# Fitting a helical minibinder to a Weissella FeS cluster biogenesis protein

The surface this minibinder covers is a patchwork of loops and short helical stretches, where aromatic rings and a methionine lie among acidic side chains and exposed backbone. It belongs to an FeS cluster biogenesis domain-containing protein from Weissella.

Target sequence: MYLTITDAALEKINPILKAEPGRRLVMMYEDGVSPYSHHGEVAMQVSFVFAIIREDQPLLPWFDETIDSSIGPLPIKGYSKDYMIPNMVLDVKKFGGVVLRGDSGVIDDTPEIRDETATVTD

Starting binder sequence: SRLKELHRVAARVRERFKARYQALKRAGASREELKRVEDEFDRVRKEFYDLIEVVGLAEARAAAQ

The predicted pose of the binder on its target:
Amino acid sequence: MYLTITDAALEKINPILKAEPGRRLVMMYEDGVSPYSHHGEVAMQVSFVFAIIREDQPLLPWFDETIDSSIGPLPIKGYSKDYMIPNMVLDVKKFGGVVLRGDSGVIDDTPEIRDETATVTD
Amino acid sequence: SRLKELHRVAARVRERFKARYQALKRAGASREELKRVEDEFDRVRKEFYDLIEVVGLAEARAAAQ
Repeated sequence: MYLTITDAALEKINPILKAEPGRRLVMMYEDGVSPYSHHGEVAMQVSFVFAIIREDQPLLPWFDETIDSSIGPLPIKGYSKDYMIPNMVLDVKKFGGVVLRGDSGVIDDTPEIRDETATVTD
Repeated sequence: SRLKELHRVAARVRERFKARYQALKRAGASREELKRVEDEFDRVRKEFYDLIEVVGLAEARAAAQ
């Protein structure tokens, strides 16, 4: 599995990811089952979330694997590889927002970039 | 692993709730009916959250022995 994050997509991520040292990007399938998951209607509609967290926020047992990317290893929920393909691209749509696509088409037309650095996990 | 398989079960359960929710929306279900599905999923996802945390801790302890 490999994720290319385009320079245009990085321009949306880096203001959050690089705002302070000690932040990391995770690729989260939104199943409602992690400290960074949302509830209700959001959990019923959103599929992939590119979440920014602090290094001191927990990964295990929720994020138990990584995938390679153009910006280094990304923590993932290991089972979520079932919803991925070998070569993926996170890119920007014409009027804003991001899209997750692969060789054979769009994987997720409406992924989110989400700042979870303030999420309480204690 | 047991942890990975448990995550897969949780994901399948969520996908069934999502499909049910979206089918109800297409059929014009009431706001009350949609909210009942949301609330039901919220209870189920919390049970999976708690179970995955327990299983993950137990697997870490077993690996250390």

Nothing here is measured: all structures and binding effects are computational predictions. Each variant makes replacements in the binder's two helices and is compared with the reference, the best design so far, from which it is built.

## Around the target's Met44, Trp62 and Tyr79

The binder's Phe41 rests on target Ala43 and Met44, Ile52 on target Pro61 and Trp62, and Glu53 on that same tryptophan. Would changing phenylalanine 41 to methionine, isoleucine 52 to leucine and glutamate 53 to isoleucine improve our hit? No, the prediction is a setback. No reliable pose emerges, though losing the ring beside target Met44 may contribute.

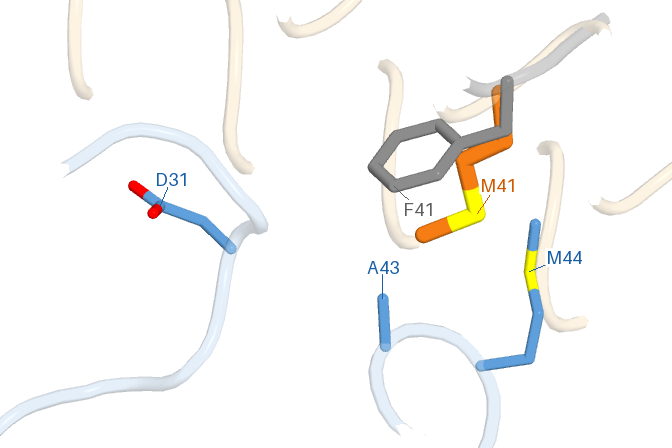
Phenylalanine 41 to methionine, overlaid on the reference pose near target Ala43 and Met44, with the old side chain gray, the new one orange and target residues blue. Each close-up shows one of several predicted models, with close polar atoms joined by dashes; the text follows the consensus of the predictions, so the two can differ.

In the first helix, Leu3 touches target Pro61, Glu15 hydrogen-bonds to target Tyr29, and Tyr21 leans on target Met44. Would leucine 3 to tryptophan, glutamate 15 to proline and tyrosine 21 to methionine make a stronger or a weaker candidate? Far weaker, by prediction. Its placement is uncertain, and a mid-helix proline could distort the binding face.

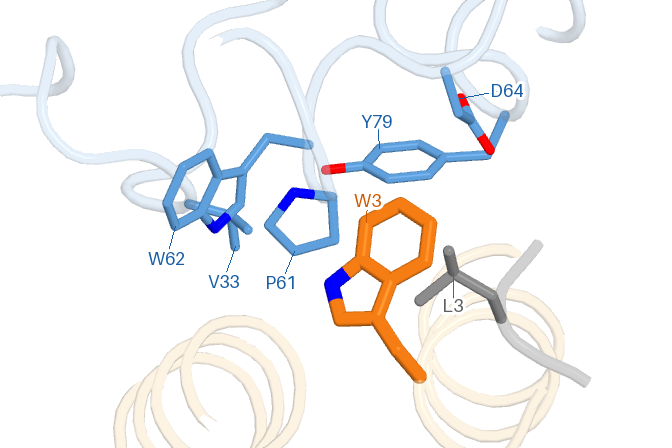
Leucine 3 to tryptophan, near target Pro61, Trp62 and Tyr79.

The binder's Lys4 forms a salt bridge with target Glu65, Phe17 contacts target Met44, and Asp42 grazes target His39. Do lysine 4 to glutamate, phenylalanine 17 to leucine and aspartate 42 to histidine bring stronger binding? No, predicted binding weakens. Without a dependable pose, repulsion between Glu4 and target Glu65 is only a plausible cause.

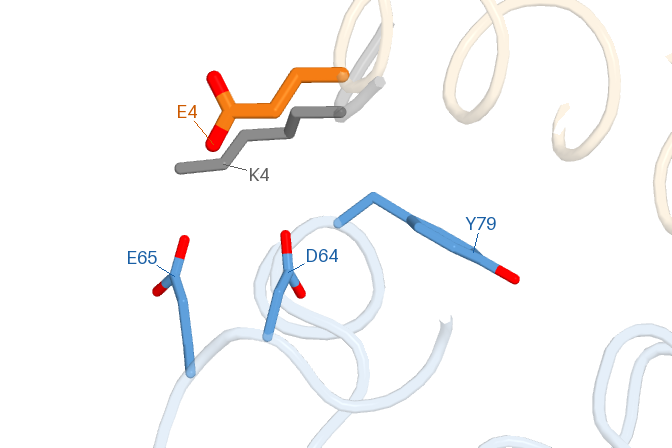
Lysine 4 to glutamate, near target Asp64, Glu65 and Tyr79.

The binder's Lys18 lies against target Met44, Glu38 against target Gly40 and the like-charged Glu41, and Glu53 against target Trp62. Would adopting lysine 18 to tyrosine, glutamate 38 to histidine and glutamate 53 to tryptophan improve the design? No, a large setback is predicted. The complex is poorly defined; perhaps the added rings crowd the interface.

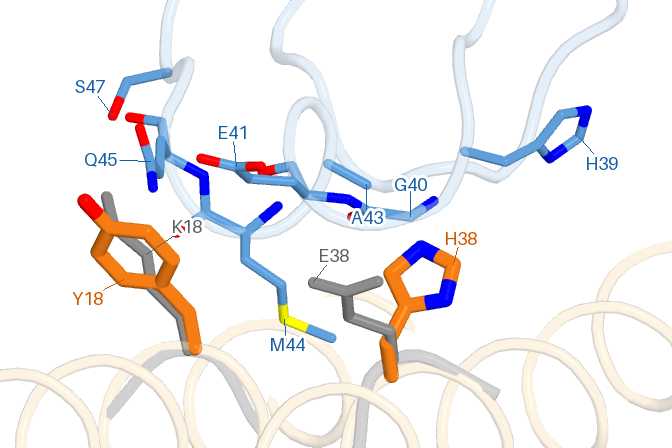
Glutamate 38 to histidine and lysine 18 to tyrosine, overlaid on the reference pose near target Gly40, Glu41 and Met44.

Recall that the binder's Lys4, Glu15 and Glu38 meet target Glu65, Tyr29 and Glu41, respectively. Is a variant with lysine 4 to arginine, glutamate 15 to isoleucine and glutamate 38 to proline stronger or weaker? Neither; it is modelled as about equivalent, and the reference stays.

Arg4 keeps the salt bridge and reaches target Tyr79, Ile15 lies against target Tyr29 and Tyr83, and Pro38 still covers target Gly40 and Glu41. The binder's His7 gains a hydrogen bond to target Asp31. Keeping the old partners may explain the tolerance.

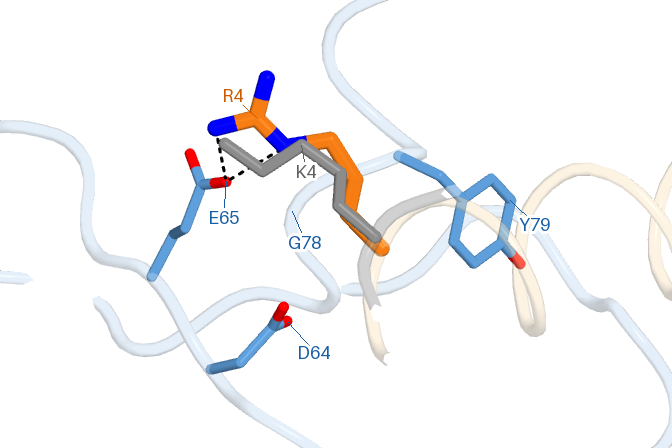
Lysine 4 to arginine, near target Glu65 and Tyr79.

## The backbone around the target's Asp31 and Gly32

The binder's Arg45 hydrogen-bonds to target His39 and the backbone of target Gly32, while Phe17 touches target Met44 and Gly56 skims target Pro61. Do phenylalanine 17 to tyrosine, arginine 45 to glutamate and glycine 56 to serine strengthen binding? No, computed binding weakens greatly. No clear pose results, possibly because glutamate cannot donate arginine's hydrogen bonds.

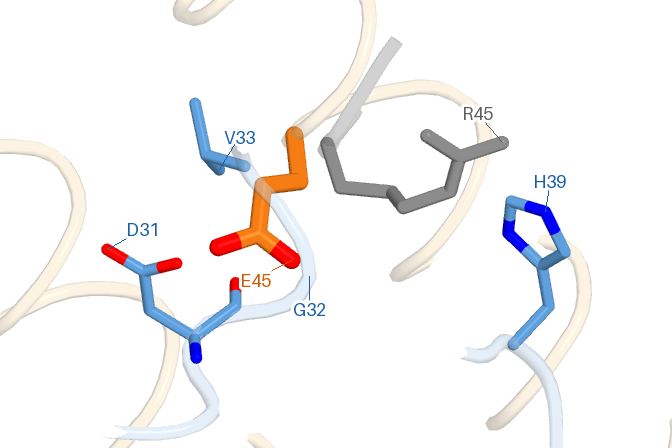
Arginine 45 to glutamate, overlaid on the reference pose near target Gly32 and His39.

The binder's Lys18, Arg45 and Glu53 sit on target Met44, Gly32 and Trp62, respectively. Would switching lysine 18 to tyrosine, arginine 45 to leucine and glutamate 53 to tryptophan be an improvement? No, it is a large computed setback, with no settled pose. Leucine gives up the side-chain hydrogen bonds, but both aromatic replacements also appear in an earlier poor variant, so the blame cannot be assigned.

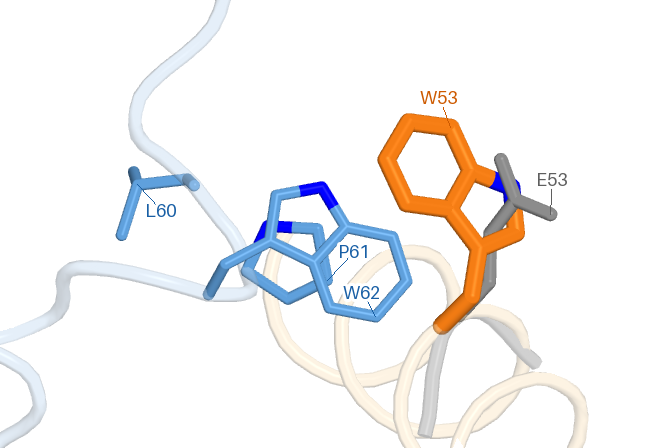
Glutamate 53 to tryptophan, overlaid on the reference pose near target Leu60, Pro61 and Trp62.

The binder's Arg14 hydrogen-bonds to the target backbone at Glu30, Ala43 and Val46; Glu38 adjoins target Glu41, and Gly56 brushes target Pro61. Would arginine 14 to aspartate, glutamate 38 to aspartate and glycine 56 to tyrosine give a stronger or a weaker binder? Weaker, the prediction suggests. The new contacts are unclear, but a short acid seems ill suited to backbone carbonyls.

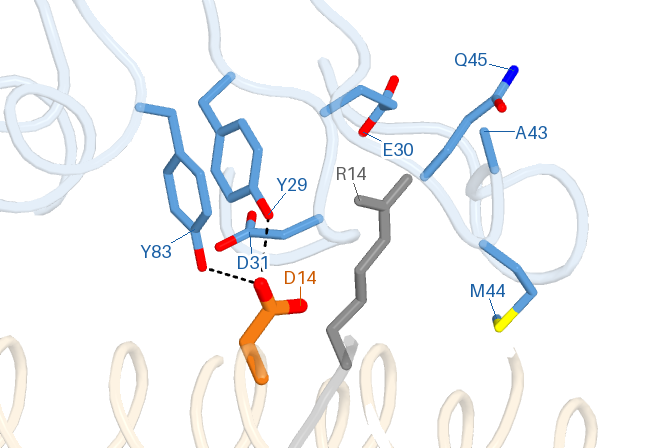
Arginine 14 to aspartate, near target Glu30, Asp31 and Ala43.

One turn from that same Arg14, the binder's Ala11 touches target Tyr79; on the other helix, Asp42 just reaches target His39. Do alanine 11 to isoleucine, arginine 14 to threonine and aspartate 42 to serine tighten binding? No, it is expected to weaken. The pose is again doubtful, and threonine is probably too short to replace arginine's backbone bonds.

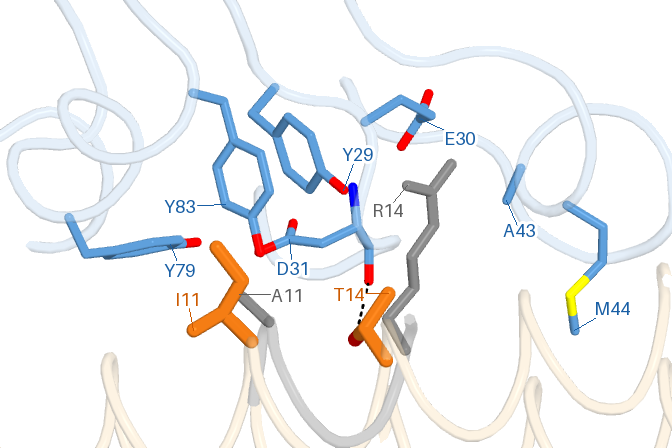
Arginine 14 to threonine and alanine 11 to isoleucine, near target Glu30, Asp31 and Tyr79.

The binder's Arg8 lies on target Tyr79 and pairs with target Asp82, Ala10 hardly meets target Val33, and Leu57 has no lasting target contact. Would trading arginine 8 to proline, alanine 10 to tyrosine and leucine 57 to glutamate improve our hit? Yes, a large improvement is predicted, and this variant becomes the reference.

Tyr10 covers target Asp31 and Val33 and hydrogen-bonds to that aspartate's backbone, while Pro8 and Glu57 make no consistent contact. The binder's His7 leaves target Pro61 and Trp62 and bonds to target Tyr83. The new tyrosine plausibly helps by filling space over the loop, although no variant isolates it.

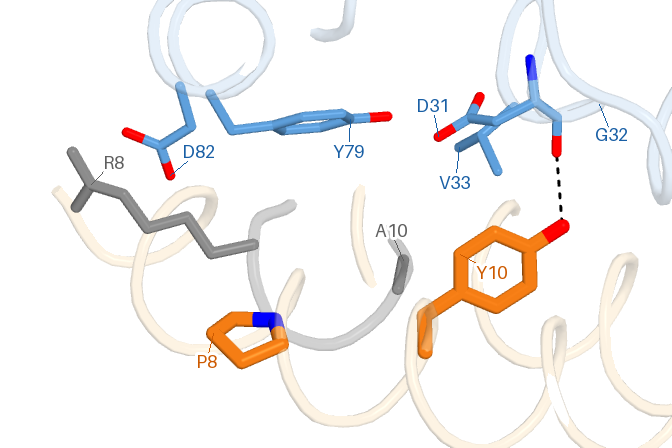
Alanine 10 to tyrosine and arginine 8 to proline, near target Asp31, Val33, Tyr79 and Asp82.

## The target's Val33 and nearby tyrosines

The binder's His7 now contacts target Tyr79 and Tyr83, Arg14 target Met44 and Val46, and Glu38 target Gly40. Is the candidate stronger or weaker with histidine 7 to phenylalanine, arginine 14 to phenylalanine and glutamate 38 to histidine? Much weaker, as modelled.

The binder shifts: Phe7 meets target Pro61, Trp62 and Tyr79, Phe14 spreads over target Tyr29 to Asp31 and Met44, and His38 bonds to the backbone of target His39. These contacts may not repay losing the hydrogen bond to target Tyr83 and the salt bridge from binder Lys25 to target Glu41.

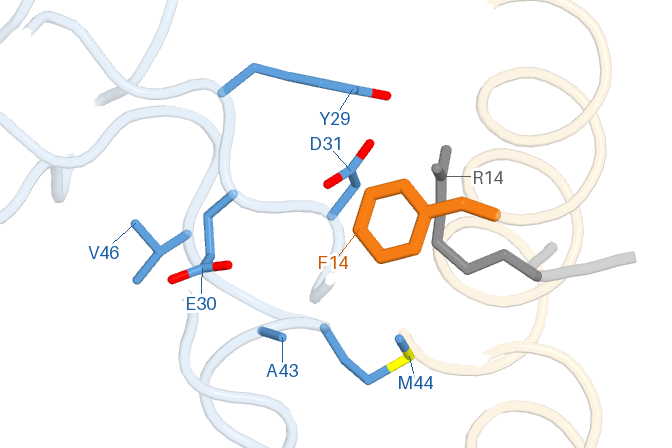
Arginine 14 to phenylalanine, near target Tyr29, Asp31 and Met44.

The binder's Phe17 now only grazes target Met44, while Phe48 presses on target Val33 and Glu53 on target Trp62. Do phenylalanine 17 to glutamine, phenylalanine 48 to serine and glutamate 53 to aspartate bring stronger binding? No, predicted binding falls sharply. Each keeps its partner, but the pose moves, breaking the hydrogen bonds of binder His7 and Tyr10. The lost rings may have braced the helices.

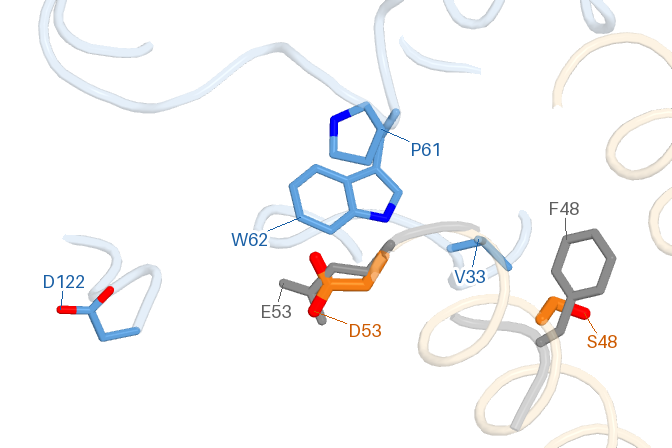
Glutamate 53 to aspartate and phenylalanine 48 to serine, near target Val33 and Trp62.

The binder's His7 bonds to target Tyr83 and Phe48 rests on target Val33, while Ile52 merely skims target Val33, Pro61 and Trp62. Would histidine 7 to asparagine, phenylalanine 48 to tyrosine and isoleucine 52 to phenylalanine improve on the reference? Yes, this is a predicted improvement, and all three carry forward.

Asn7 preserves the hydrogen bond, Tyr48 eases away from target Val33, and Phe52 settles against target Val33 and Tyr79. Its larger nonpolar surface may bridge a gap that isoleucine leaves open.

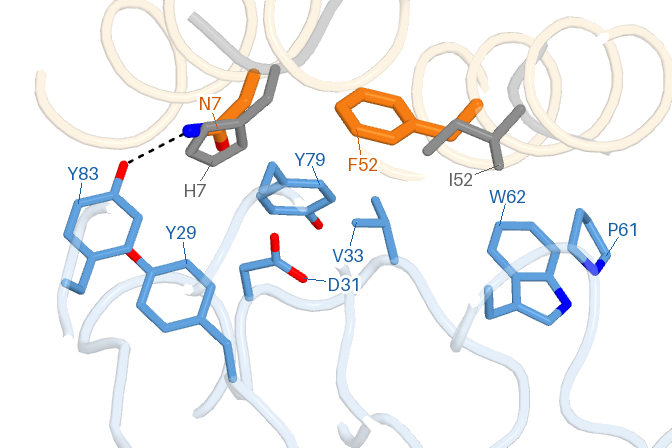
Histidine 7 to asparagine and isoleucine 52 to phenylalanine, near target Val33, Tyr79 and Tyr83.

## Along the binder's second helix

The binder's Phe41 covers target Ala43 and Met44, Arg45 bonds to the backbone of target Gly32, and Leu3 lightly touches target Pro61, Asp64 and Tyr79. Would leucine 3 to methionine, phenylalanine 41 to glycine and arginine 45 to leucine leave a stronger or a weaker candidate? Far weaker, by computation. There is no trustworthy pose; losing a ring and a hydrogen bond probably costs grip, and glycine may loosen the helix.

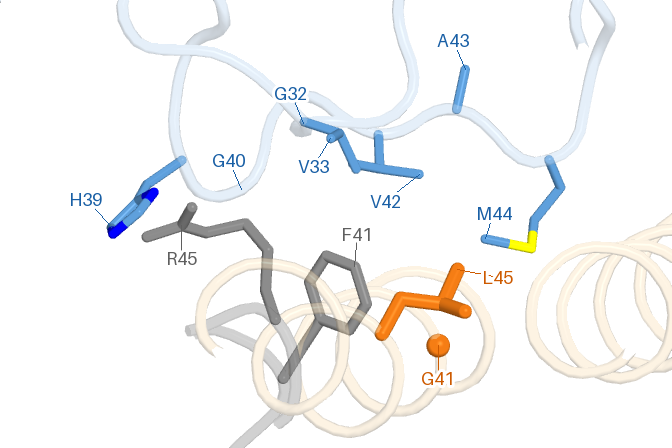
Arginine 45 to leucine and phenylalanine 41 to glycine, near target Gly32, His39 and Met44.

The binder's Asp42 brushes target His39, Phe52 spans target Val33 and Tyr79, and Glu53 meets target Trp62. Do aspartate 42 to glutamate, phenylalanine 52 to isoleucine and glutamate 53 to histidine strengthen binding? No, modelled binding weakens. Glu42 and His53 keep the old contacts, but Ile52 scarcely reaches the target and Asn7 loses its bond to target Tyr83. This supports a role for Phe52 without proving it.

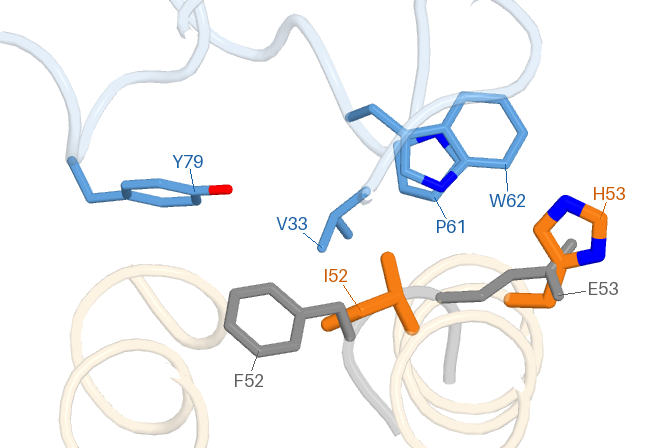
Phenylalanine 52 to isoleucine and glutamate 53 to histidine, near target Val33, Trp62 and Tyr79.

The binder's Tyr49 lies across target Val33, Ser34 and Trp62, Lys25 pairs with target Glu41, and Leu3 skirts target Pro61. Would taking leucine 3 to alanine, lysine 25 to arginine and tyrosine 49 to lysine improve our hit? No, a major setback is expected. The variant cannot be placed reliably. Arginine keeps lysine's charge, so the missing tyrosine ring seems a likelier cause.

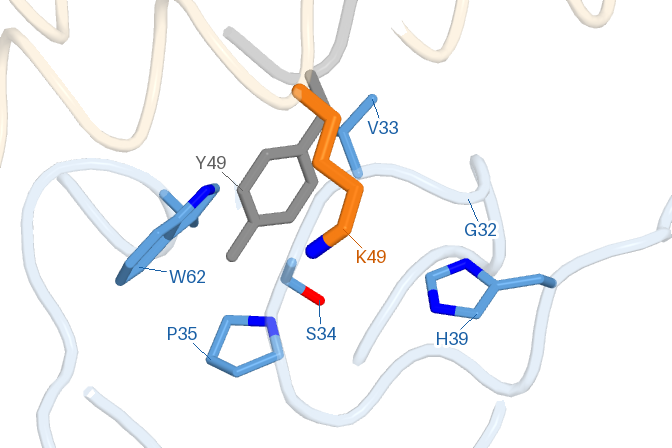
Tyrosine 49 to lysine, near target Val33, Ser34 and Trp62.

The binder's Leu3 remains at the fringe, with Phe52 on target Val33 and Tyr79 and Glu53 on target Trp62. Do leucine 3 to isoleucine, phenylalanine 52 to tyrosine and glutamate 53 to aspartate make it stronger or weaker? Much weaker, according to the prediction.

Tyr52 keeps target Val33 but exchanges target Tyr79 for Pro61 and Trp62. Ile3 and Asp53 find no stable partner, and Asn7 loses its hydrogen bond. The added hydroxyl may redirect the ring, or aspartate, a poor helix former, may unsettle this stretch.

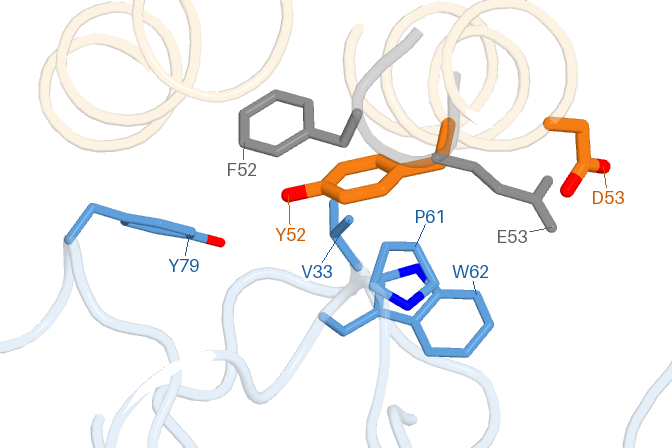
Phenylalanine 52 to tyrosine and glutamate 53 to aspartate, near target Val33, Pro61, Trp62 and Tyr79.

## The interface as a whole

The best design carries Asn7, Pro8, Tyr10, Tyr48, Phe52 and Glu57. Its interface is modelled with confidence, and it is predicted to bind far better than the start.

Final binder sequence: SRLKELNPVYARVRERFKARYQALKRAGASREELKRVEDEFDRVRKEYYDLFEVVGEAEARAAAQ

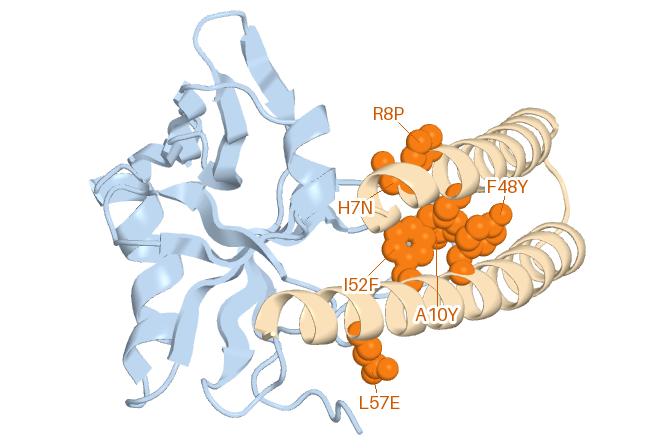
The final complex, with the target pale blue, the binder pale orange and side chains that differ from the start as orange spheres.

Because replacements come in groups, each position's preference is an inference. On the binder's first helix, the predictions favor a polar residue at 7 that bonds to target Tyr83, tyrosine at 10 over target Asp31 and Val33, and a long arginine at 14 beside target Met44 and Val46. The binder's Lys18 and Tyr21 also flank that methionine, and Lys25 offers a positive charge to target Glu41.

On the second helix, they favor phenylalanine at 41 against target Met44, arginine at 45 for the backbone of target Gly32, tyrosine at 49 and glutamate at 53 against target Trp62, and phenylalanine at 52 between target Val33 and Tyr79.

They disfavor variants that put acids at binder positions 4, 14 or 45, proline at 15, or aspartate or tryptophan at 53, and those that strip the rings from 17, 41, 48 or 49. Overall, the predictions favor rings fitted to this target's nonpolar patches, with hydrogen-bond donors kept facing its exposed backbone.